Client: A tryptophan sits on a helix at this site, in an acyl-coenzyme A synthetase/AMP-(fatty) acid ligase from Bifidobacterium, and I have an 89-residue minibinder for it.

The target: MMGATIHIDVPKNLLLKANGGQGQVYANAQRAKHLRHKGATIGRDWINQHQPWTPYGRVDIEYEIHYPKRPARADPDNLAPTVKHLVDGLTDAGLWADDDYQHLRRRTYTMGPPTRITGLWRVSIHITPITREEPS

The starting binder: DDDDDDDNGDAFSAKLVKENGKTYLEIYRASDPTKPVAKHEVTPNTGPVTVEPSDPDYTRVMIEVFDGTVFFTVIDNNDNYYSGSATLQ

Modelled complex:
Amino acid sequence: MMGATIHIDVPKNLLLKANGGQGQVYANAQRAKHLRHKGATIGRDWINQHQPWTPYGRVDIEYEIHYPKRPARADPDNLAPTVKHLVDGLTDAGLWADDDYQHLRRRTYTMGPPTRITGLWRVSIHITPITREEPS
Amino acid sequence: DDDDDDDNGDAFSAKLVKENGKTYLEIYRASDPTKPVAKHEVTPNTGPVTVEPSDPDYTRVMIEVFDGTVFFTVIDNNDNYYSGSATLQ
């Protein structure tokens, strides 16, 4: 089964902060809802373009994170809360049967080049199907 | 002095335009805000719709009203998904 790369733009107003204070709970819930819907819309379109579709059995995933500008200090896994809800959406669409460790084996965050667009992040999701699990 | 190096790339914006008593979503690429890549009527009940873009650099535009917000997605030939939103008045 072929791998895939899906590029998803995320504007600043949809970014989730990692486990903030109680004042962020409602705002983060709305962002999570919109991020999940966004992921589901994208996943359904991807599947529609790749008919007939069979969900991926087991994959390794790289999340290549693109910040708006070249960062002086930035960790790509700071976007993990945002990526989680995008992936929930892809799961809803049927890219894979579930997003547990039996389906999403390795989840790696890497830093990509900047988007060079103010207020805009990009998540490039690189999906590599696992057809065999061999010890080296 | 390389201020142009920091903000190059595709980005899209949208606005709501009222014409003949109907509301339309107009979607523009940032590099050409004078000509929409797509235009489609929206109401609070607009469900998912795929619209053919007027620019051949893009393959599909998806529009939907969800949770009181107009969402749009533009897709190019390189699997780049450009998503944005507009507030429905």

What lies around that tryptophan?

Consultant: The target's Trp46 belongs to a helical stretch that also presents Lys33, His34, His37, Lys38, Thr41, Ile42, Asp45 and Gln49. The site includes a strand bearing Ile6, His7 and Asp9, and a loop around Ile117. All structures and binding outcomes here are computed, not measured. Each variant carries swaps in the binder and is compared with the parent, the best design so far.

Client: What is the expected outcome of D7E+D79E?

Consultant: Probably unchanged binding, so the parent stays. On binder strand 7, Glu79 still rests against the target's Trp46 and adds a hydrogen bond to its His50. In the binder's acidic N-terminal tail, position 7 loses a backbone hydrogen bond to the target's Arg116. The pose shifts, and gain and loss may cancel.

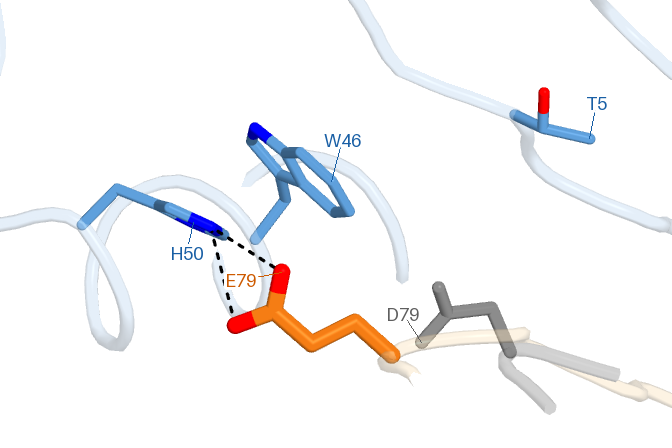
D79E near the target's Thr5, Trp46 and His50, with the old side chain gray, the new one orange and target residues blue. In every panel, a dashed line is a polar contact in that particular model; the description keeps to bonds found in a majority of the models.

Client: Does D7E+Y82Q strengthen or weaken the complex?

Consultant: Neither, by prediction, and the parent is kept. The tail again loses its hold on the target's Arg116, while Gln82 on strand 7 lies against the target's Asp9 as tyrosine did. Neither the tail bond nor that ring seems essential.

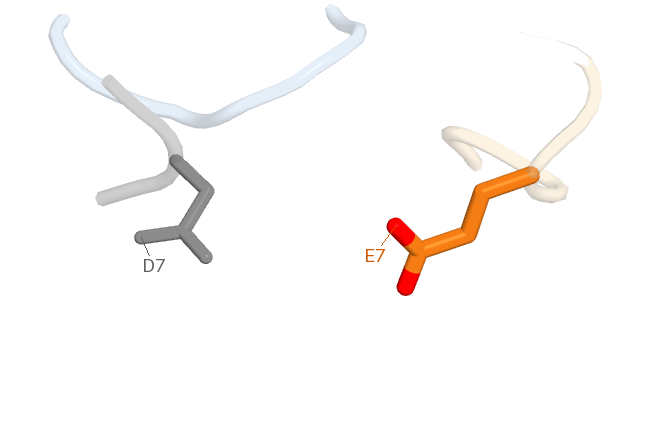
D7E, with the old binder overlaid on the new pose and no target residue close enough to draw.

Client: Would E64D+Y82A be a gain or a loss?

Consultant: A predicted gain, making this the parent. The shorter Asp64 on strand 5 keeps the hydrogen bond to the target's His37, and Ala82 still touches its Asp9. The binder's Phe71 now reaches His37 too, while its Ala11 leaves the target's Ile117. Smaller side chains may let the sheet settle better, but neither swap can be credited alone.

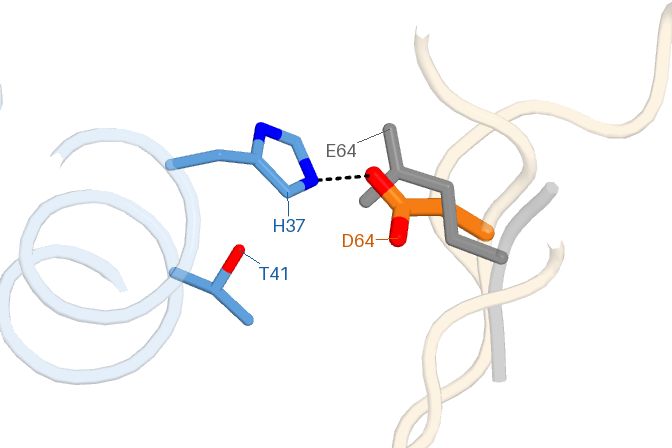
E64D beside the target's His37 and Thr41.

Client: In what direction would R60E+S83T move binding?

Consultant: Sharply downward in the prediction, with no reliable pose, so both are dropped. The parent's Arg60, on strand 5, forms a salt bridge with the target's Asp45 and leans on its Gln49. Glutamate would put like charges together, a likely cause, though threonine could also disturb the hydrogen bond from strand 7's Ser83 to the target's Lys38.

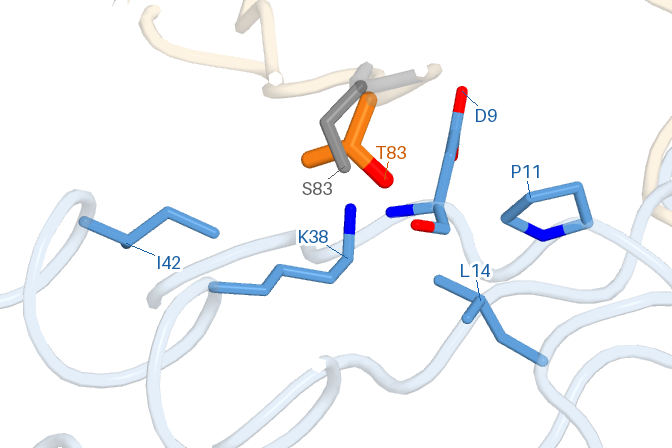
S83T overlaid on the earlier pose, near the target's Asp9, Lys38 and Ile42.

Client: Would D6E+D64R make the binder better?

Consultant: Probably not; it looks far worse, lacks a dependable pose and is discarded. Tail position 6 has no stable contact in this parent, so suspicion falls on losing Asp64's hydrogen bond to the target's His37. A long, positive arginine may also be unwelcome near the target's Arg44.

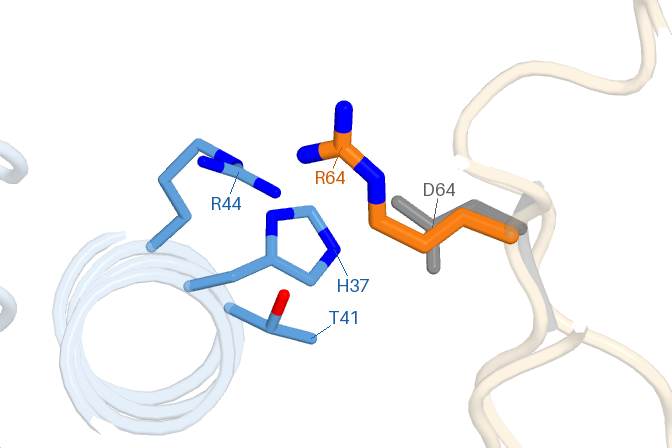
D64R overlaid on the earlier pose, with the target's His37, Thr41 and Arg44.

Client: What should I expect from D67E?

Consultant: Probably much diminished binding, so the parent stands. The binder's Asp67, in the loop after strand 5, forms a salt bridge with the target's Lys33. Glutamate keeps the charge, yet no convincing pose emerges. With just one methylene added, the inference is that this loop needs its carboxylate held close to the backbone.

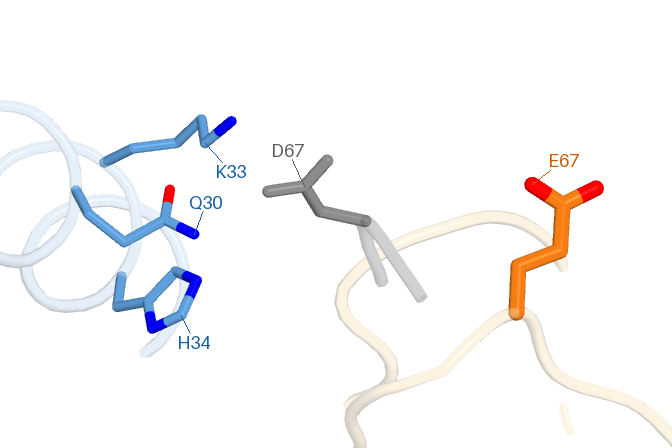
D67E overlaid on the earlier pose, by the target's Gln30, Lys33 and His34.

Client: Does D5E+Y81H strengthen or weaken the complex?

Consultant: It is predicted to weaken it greatly and is not kept. Tyr81 on binder strand 7 packs against the target's Ile6, Ile42 and Asp45, hydrogen-bonds to Asp45, and pairs its backbone with the target's His7 and Asp9. His81 touches only His7, in a different pose. Tail position 5 loses just a faint contact with the target's Arg116, so the smaller, more polar ring is the likelier culprit.

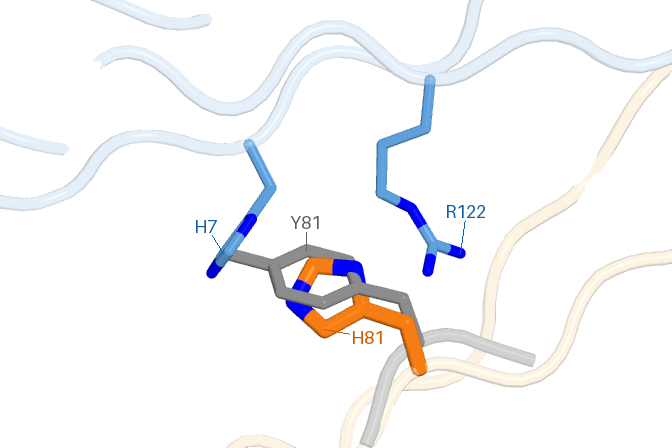
Y81H, with the old binder overlaid on the new pose, near the target's His7 and Arg122.

Client: Is D10E+F66E a gain or a loss?

Consultant: A predicted loss, so we keep the parent. Phe66 on strand 5 lies against the target's Lys33 and His37, which glutamate only grazes. Binder loop position 10 stays marginal near the target's Ile117, and the binder's Arg60 gains a hydrogen bond to the target's Gln49. A broad ring apparently serves this patch better than a charge, even beside a lysine.

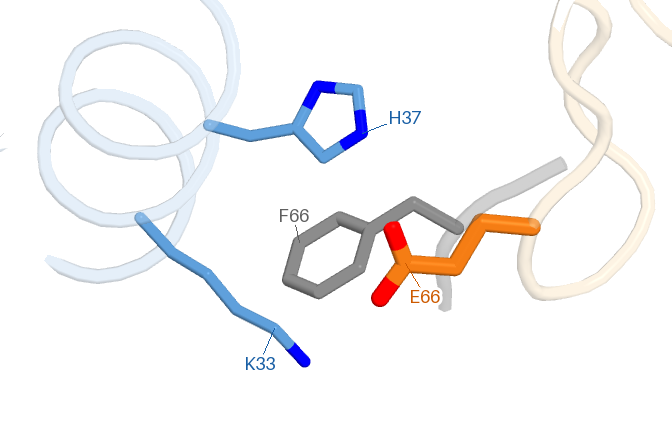
F66E opposite the target's Lys33 and His37.

Client: Which way would N80Y+A82H move binding?

Consultant: Upward, as modelled, and this becomes the parent. On strand 7, Tyr80 keeps the contact with the target's His7 and extends to its Arg122, while His82 adds a hydrogen bond to its Asp9. The binder's Ser83 also bonds to that aspartate's backbone, and its Ala11 returns to the target's Ile117. Both swaps plausibly tighten the pairing of strands, though their shares are unknown.

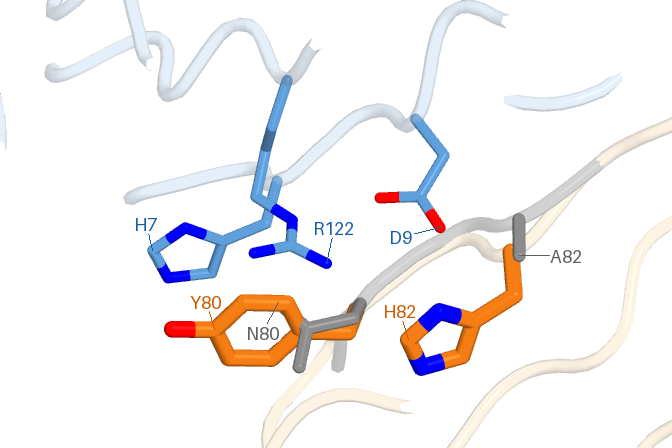
N80Y+A82H alongside the target's His7, Asp9 and Arg122.

Client: Would D67H+F71Y improve the binder?

Consultant: Probably not; it looks worse and is set aside. His67 still touches the target's Lys33 but loses the salt bridge, along with the hydrogen bond to its His34. Tyr71 on strand 6 bonds to His34 but leaves the target's His37. Contacts also slip at binder positions 11, 82 and 83. The missing loop aspartate is a plausible cause, though not an isolated one.

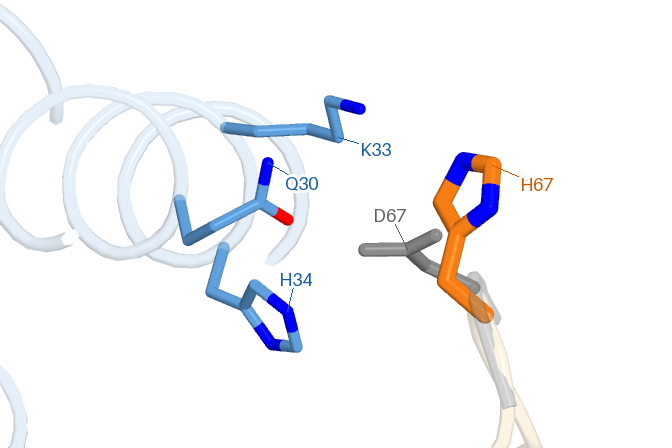
D67H near the target's Gln30, Lys33 and His34.

Client: What is the expected outcome of F71K?

Consultant: Probably improved binding, and it is the new parent. Lys71 stays against the target's His34 and adds a hydrogen bond to it, although its His37 contact and the binder's Ser83 bond to the target's Asp9 backbone disappear. A flexible donor seems to suit His34. Tyrosine made similar contacts, so the previous setback may owe more to D67H.

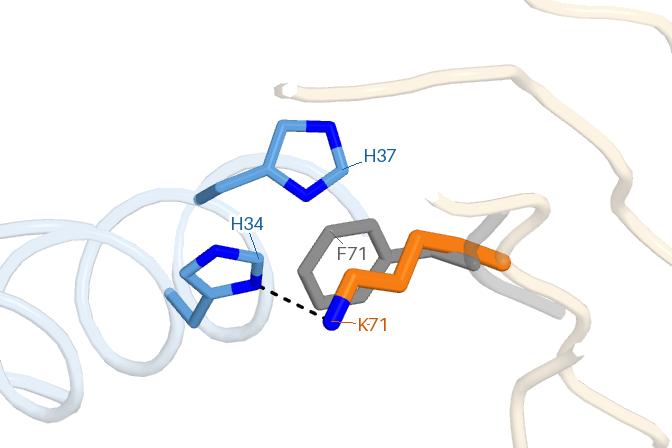
F71K beside the target's His34 and His37.

Client: Does G9D+T69G strengthen or weaken the complex?

Consultant: It weakens it greatly in the model, so neither swap stays. Binder loop position 9 only skims the target's Ile117 and Thr118, and as aspartate just Ile117. Position 69 on strand 6 loses a light touch on the target's His34, and the binder's Lys71 stops packing there. These changes hardly explain the drop; removing a loop glycine or adding one to a strand may unsettle the backbone.

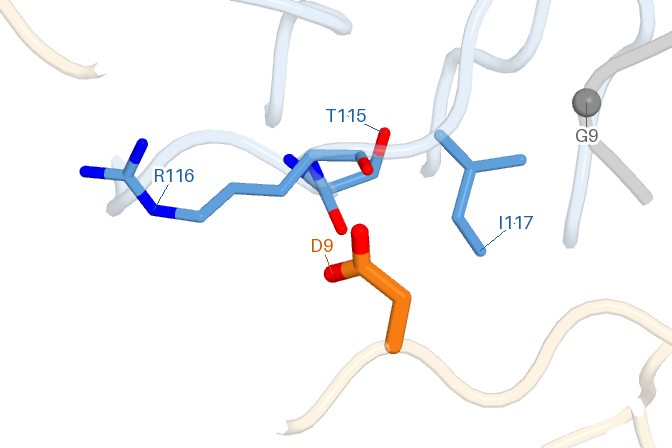
G9D, with the old binder overlaid on the new pose, near the target's Thr115, Arg116 and Ile117.

Client: Would D4E+R60G be a gain or a loss?

Consultant: A large predicted loss, without a credible pose, and it is dropped. Tail position 4 has no lasting contact. Glycine at 60 removes the salt bridge to the target's Asp45 and the hydrogen bond to its Gln49, suggesting that losing arginine hurts even without charge repulsion.

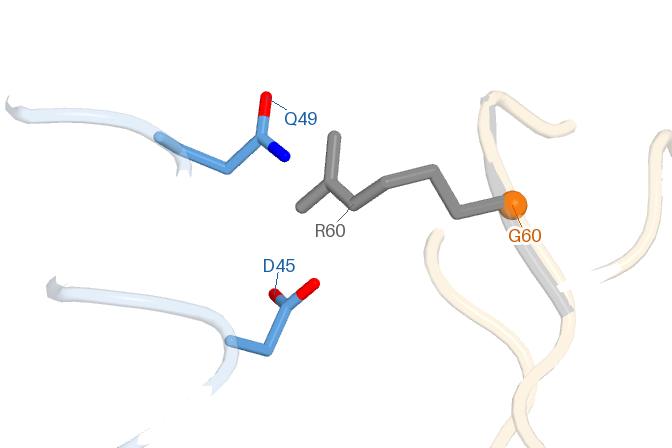
R60G overlaid on the earlier pose, opposite the target's Asp45 and Gln49.

Client: In what direction would R60T+M62N move binding?

Consultant: Steeply downward by prediction, with no trustworthy pose, so the parent remains. Threonine suits a strand but lacks arginine's reach and charge. Asparagine also replaces the binder's Met62, which lies across the target's Thr41 and Asp45 from strand 5. Either loss could contribute.

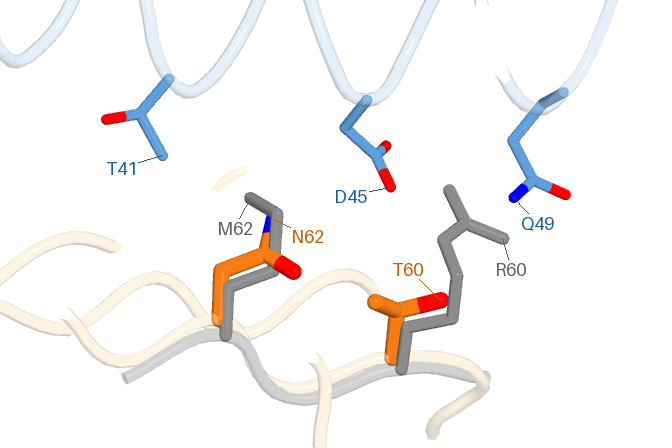
R60T+M62N overlaid on the earlier pose, with the target's Thr41, Asp45 and Gln49.

Client: Would D5Q make the binder better?

Consultant: Probably not; it looks unchanged and is not adopted. Tail residue Asp5 has no regular partner, and glutamine merely brushes the target's Lys12, so this charge seems dispensable.

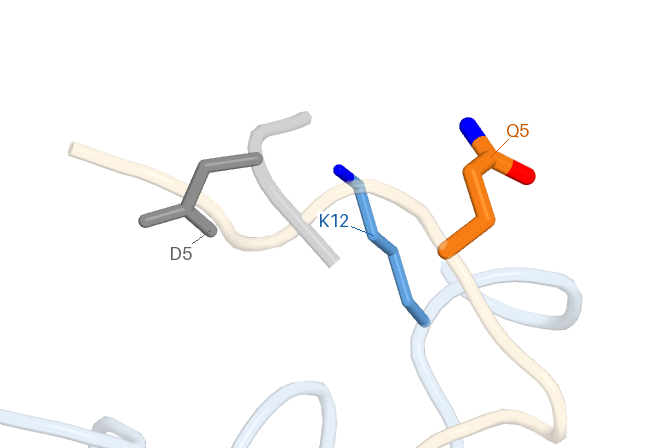
D5Q, with the old binder overlaid on the new pose, near the target's Lys12.

Client: What outcome is expected for R60E+M62L?

Consultant: Probably far weaker binding, with no settled pose, so it is rejected. Leucine keeps position 62 hydrophobic, but glutamate again replaces the partner of the target's Asp45. Every variant lacking the binder's Arg60 fares badly, which points to that residue, though each carries a second swap.

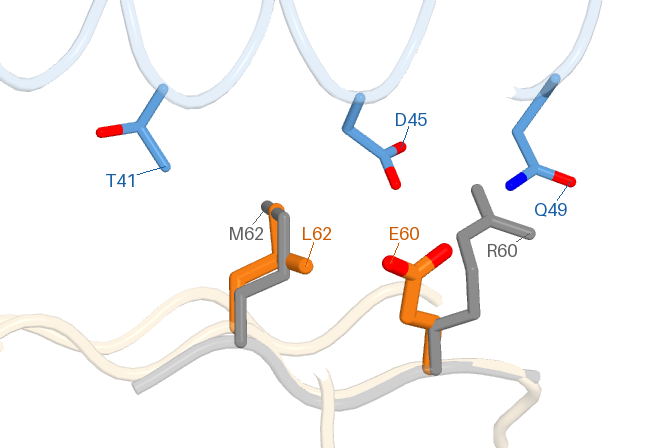
R60E+M62L overlaid on the earlier pose, facing the target's Thr41, Asp45 and Gln49.

Client: Does D64E strengthen or weaken the complex?

Consultant: Neither, as computed, so Asp64 stays. Glutamate keeps the hydrogen bond to the target's His37, packs against it and adds a bond to its Thr41, without evident benefit. Either acid appears to work here, so the earlier gain may owe more to Y82A, although the background has since changed.

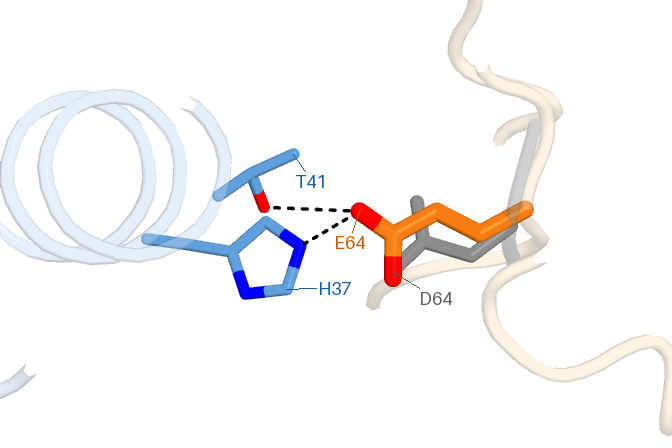
D64E next to the target's His37 and Thr41.

Client: Is D5I+N8K a gain or a loss?

Consultant: Neither one is predicted, and the parent holds. The binder's Ile5 finds no stable partner, and loop position 8 trades a glancing contact with the target's Thr118 for one with its Ile117. Both seem too loosely engaged for their chemistry to matter.

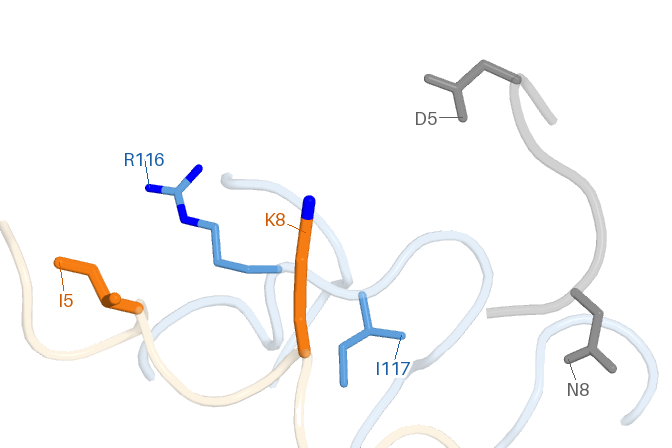
D5I+N8K, with the old binder overlaid on the new pose, near the target's Arg116 and Ile117.

Client: Which way would D3A move binding?

Consultant: It is expected to stay put, so the parent is retained. Neither aspartate nor alanine at this tail position holds on to the target.

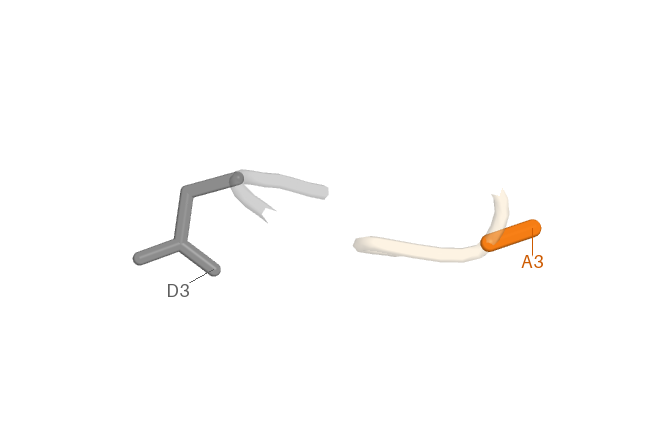
D3A, with the old binder overlaid on the new pose and no target residue near enough to draw.

Client: Which design comes out best?

Consultant: The one carrying E64D+F71K+N80Y+A82H, where position 82 begins as tyrosine and passes through alanine. Its predicted binding is far better than the starting design's, with a confidently modelled interface.

Its sequence: DDDDDDDNGDAFSAKLVKENGKTYLEIYRASDPTKPVAKHEVTPNTGPVTVEPSDPDYTRVMIDVFDGTVKFTVIDNNDYYHSGSATLQ

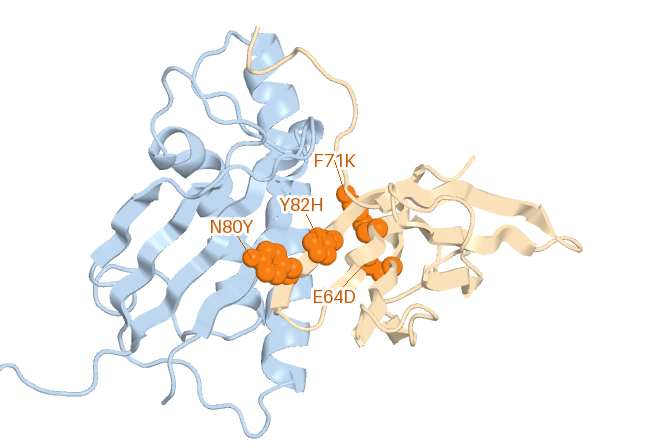
The whole final complex, with the target pale blue, the binder pale orange and side chains that differ from the start as orange spheres.

Client: So what does this target want from a binder?

Consultant: The predictions favor a sheet that pairs its edge with the target's strand and lays its face across the helix. On the edge, they favor binder Tyr81 against the target's Ile6, Ile42 and Asp45, flanked by Tyr80 over its His7 and Arg122 and His82 bonding to its Asp9. The binder's Asp79 rests on the target's Trp46, and its Ser83 bonds to the target's Lys38.

Along the helix, they favor these binder side chains: arginine at 60 for the target's Asp45 and Gln49, methionine at 62 over Thr41, either acid at 64 for His37, phenylalanine at 66 over Lys33 and His37, aspartate at 67 for Lys33, and lysine at 71 for His34.

They argue against lengthening Asp67 and, from paired swaps, against replacing Arg60, Asp67 or Tyr81, putting arginine at 64 or an acid at 66, or combining G9D with T69G. Swaps in the acidic tail show little predicted benefit.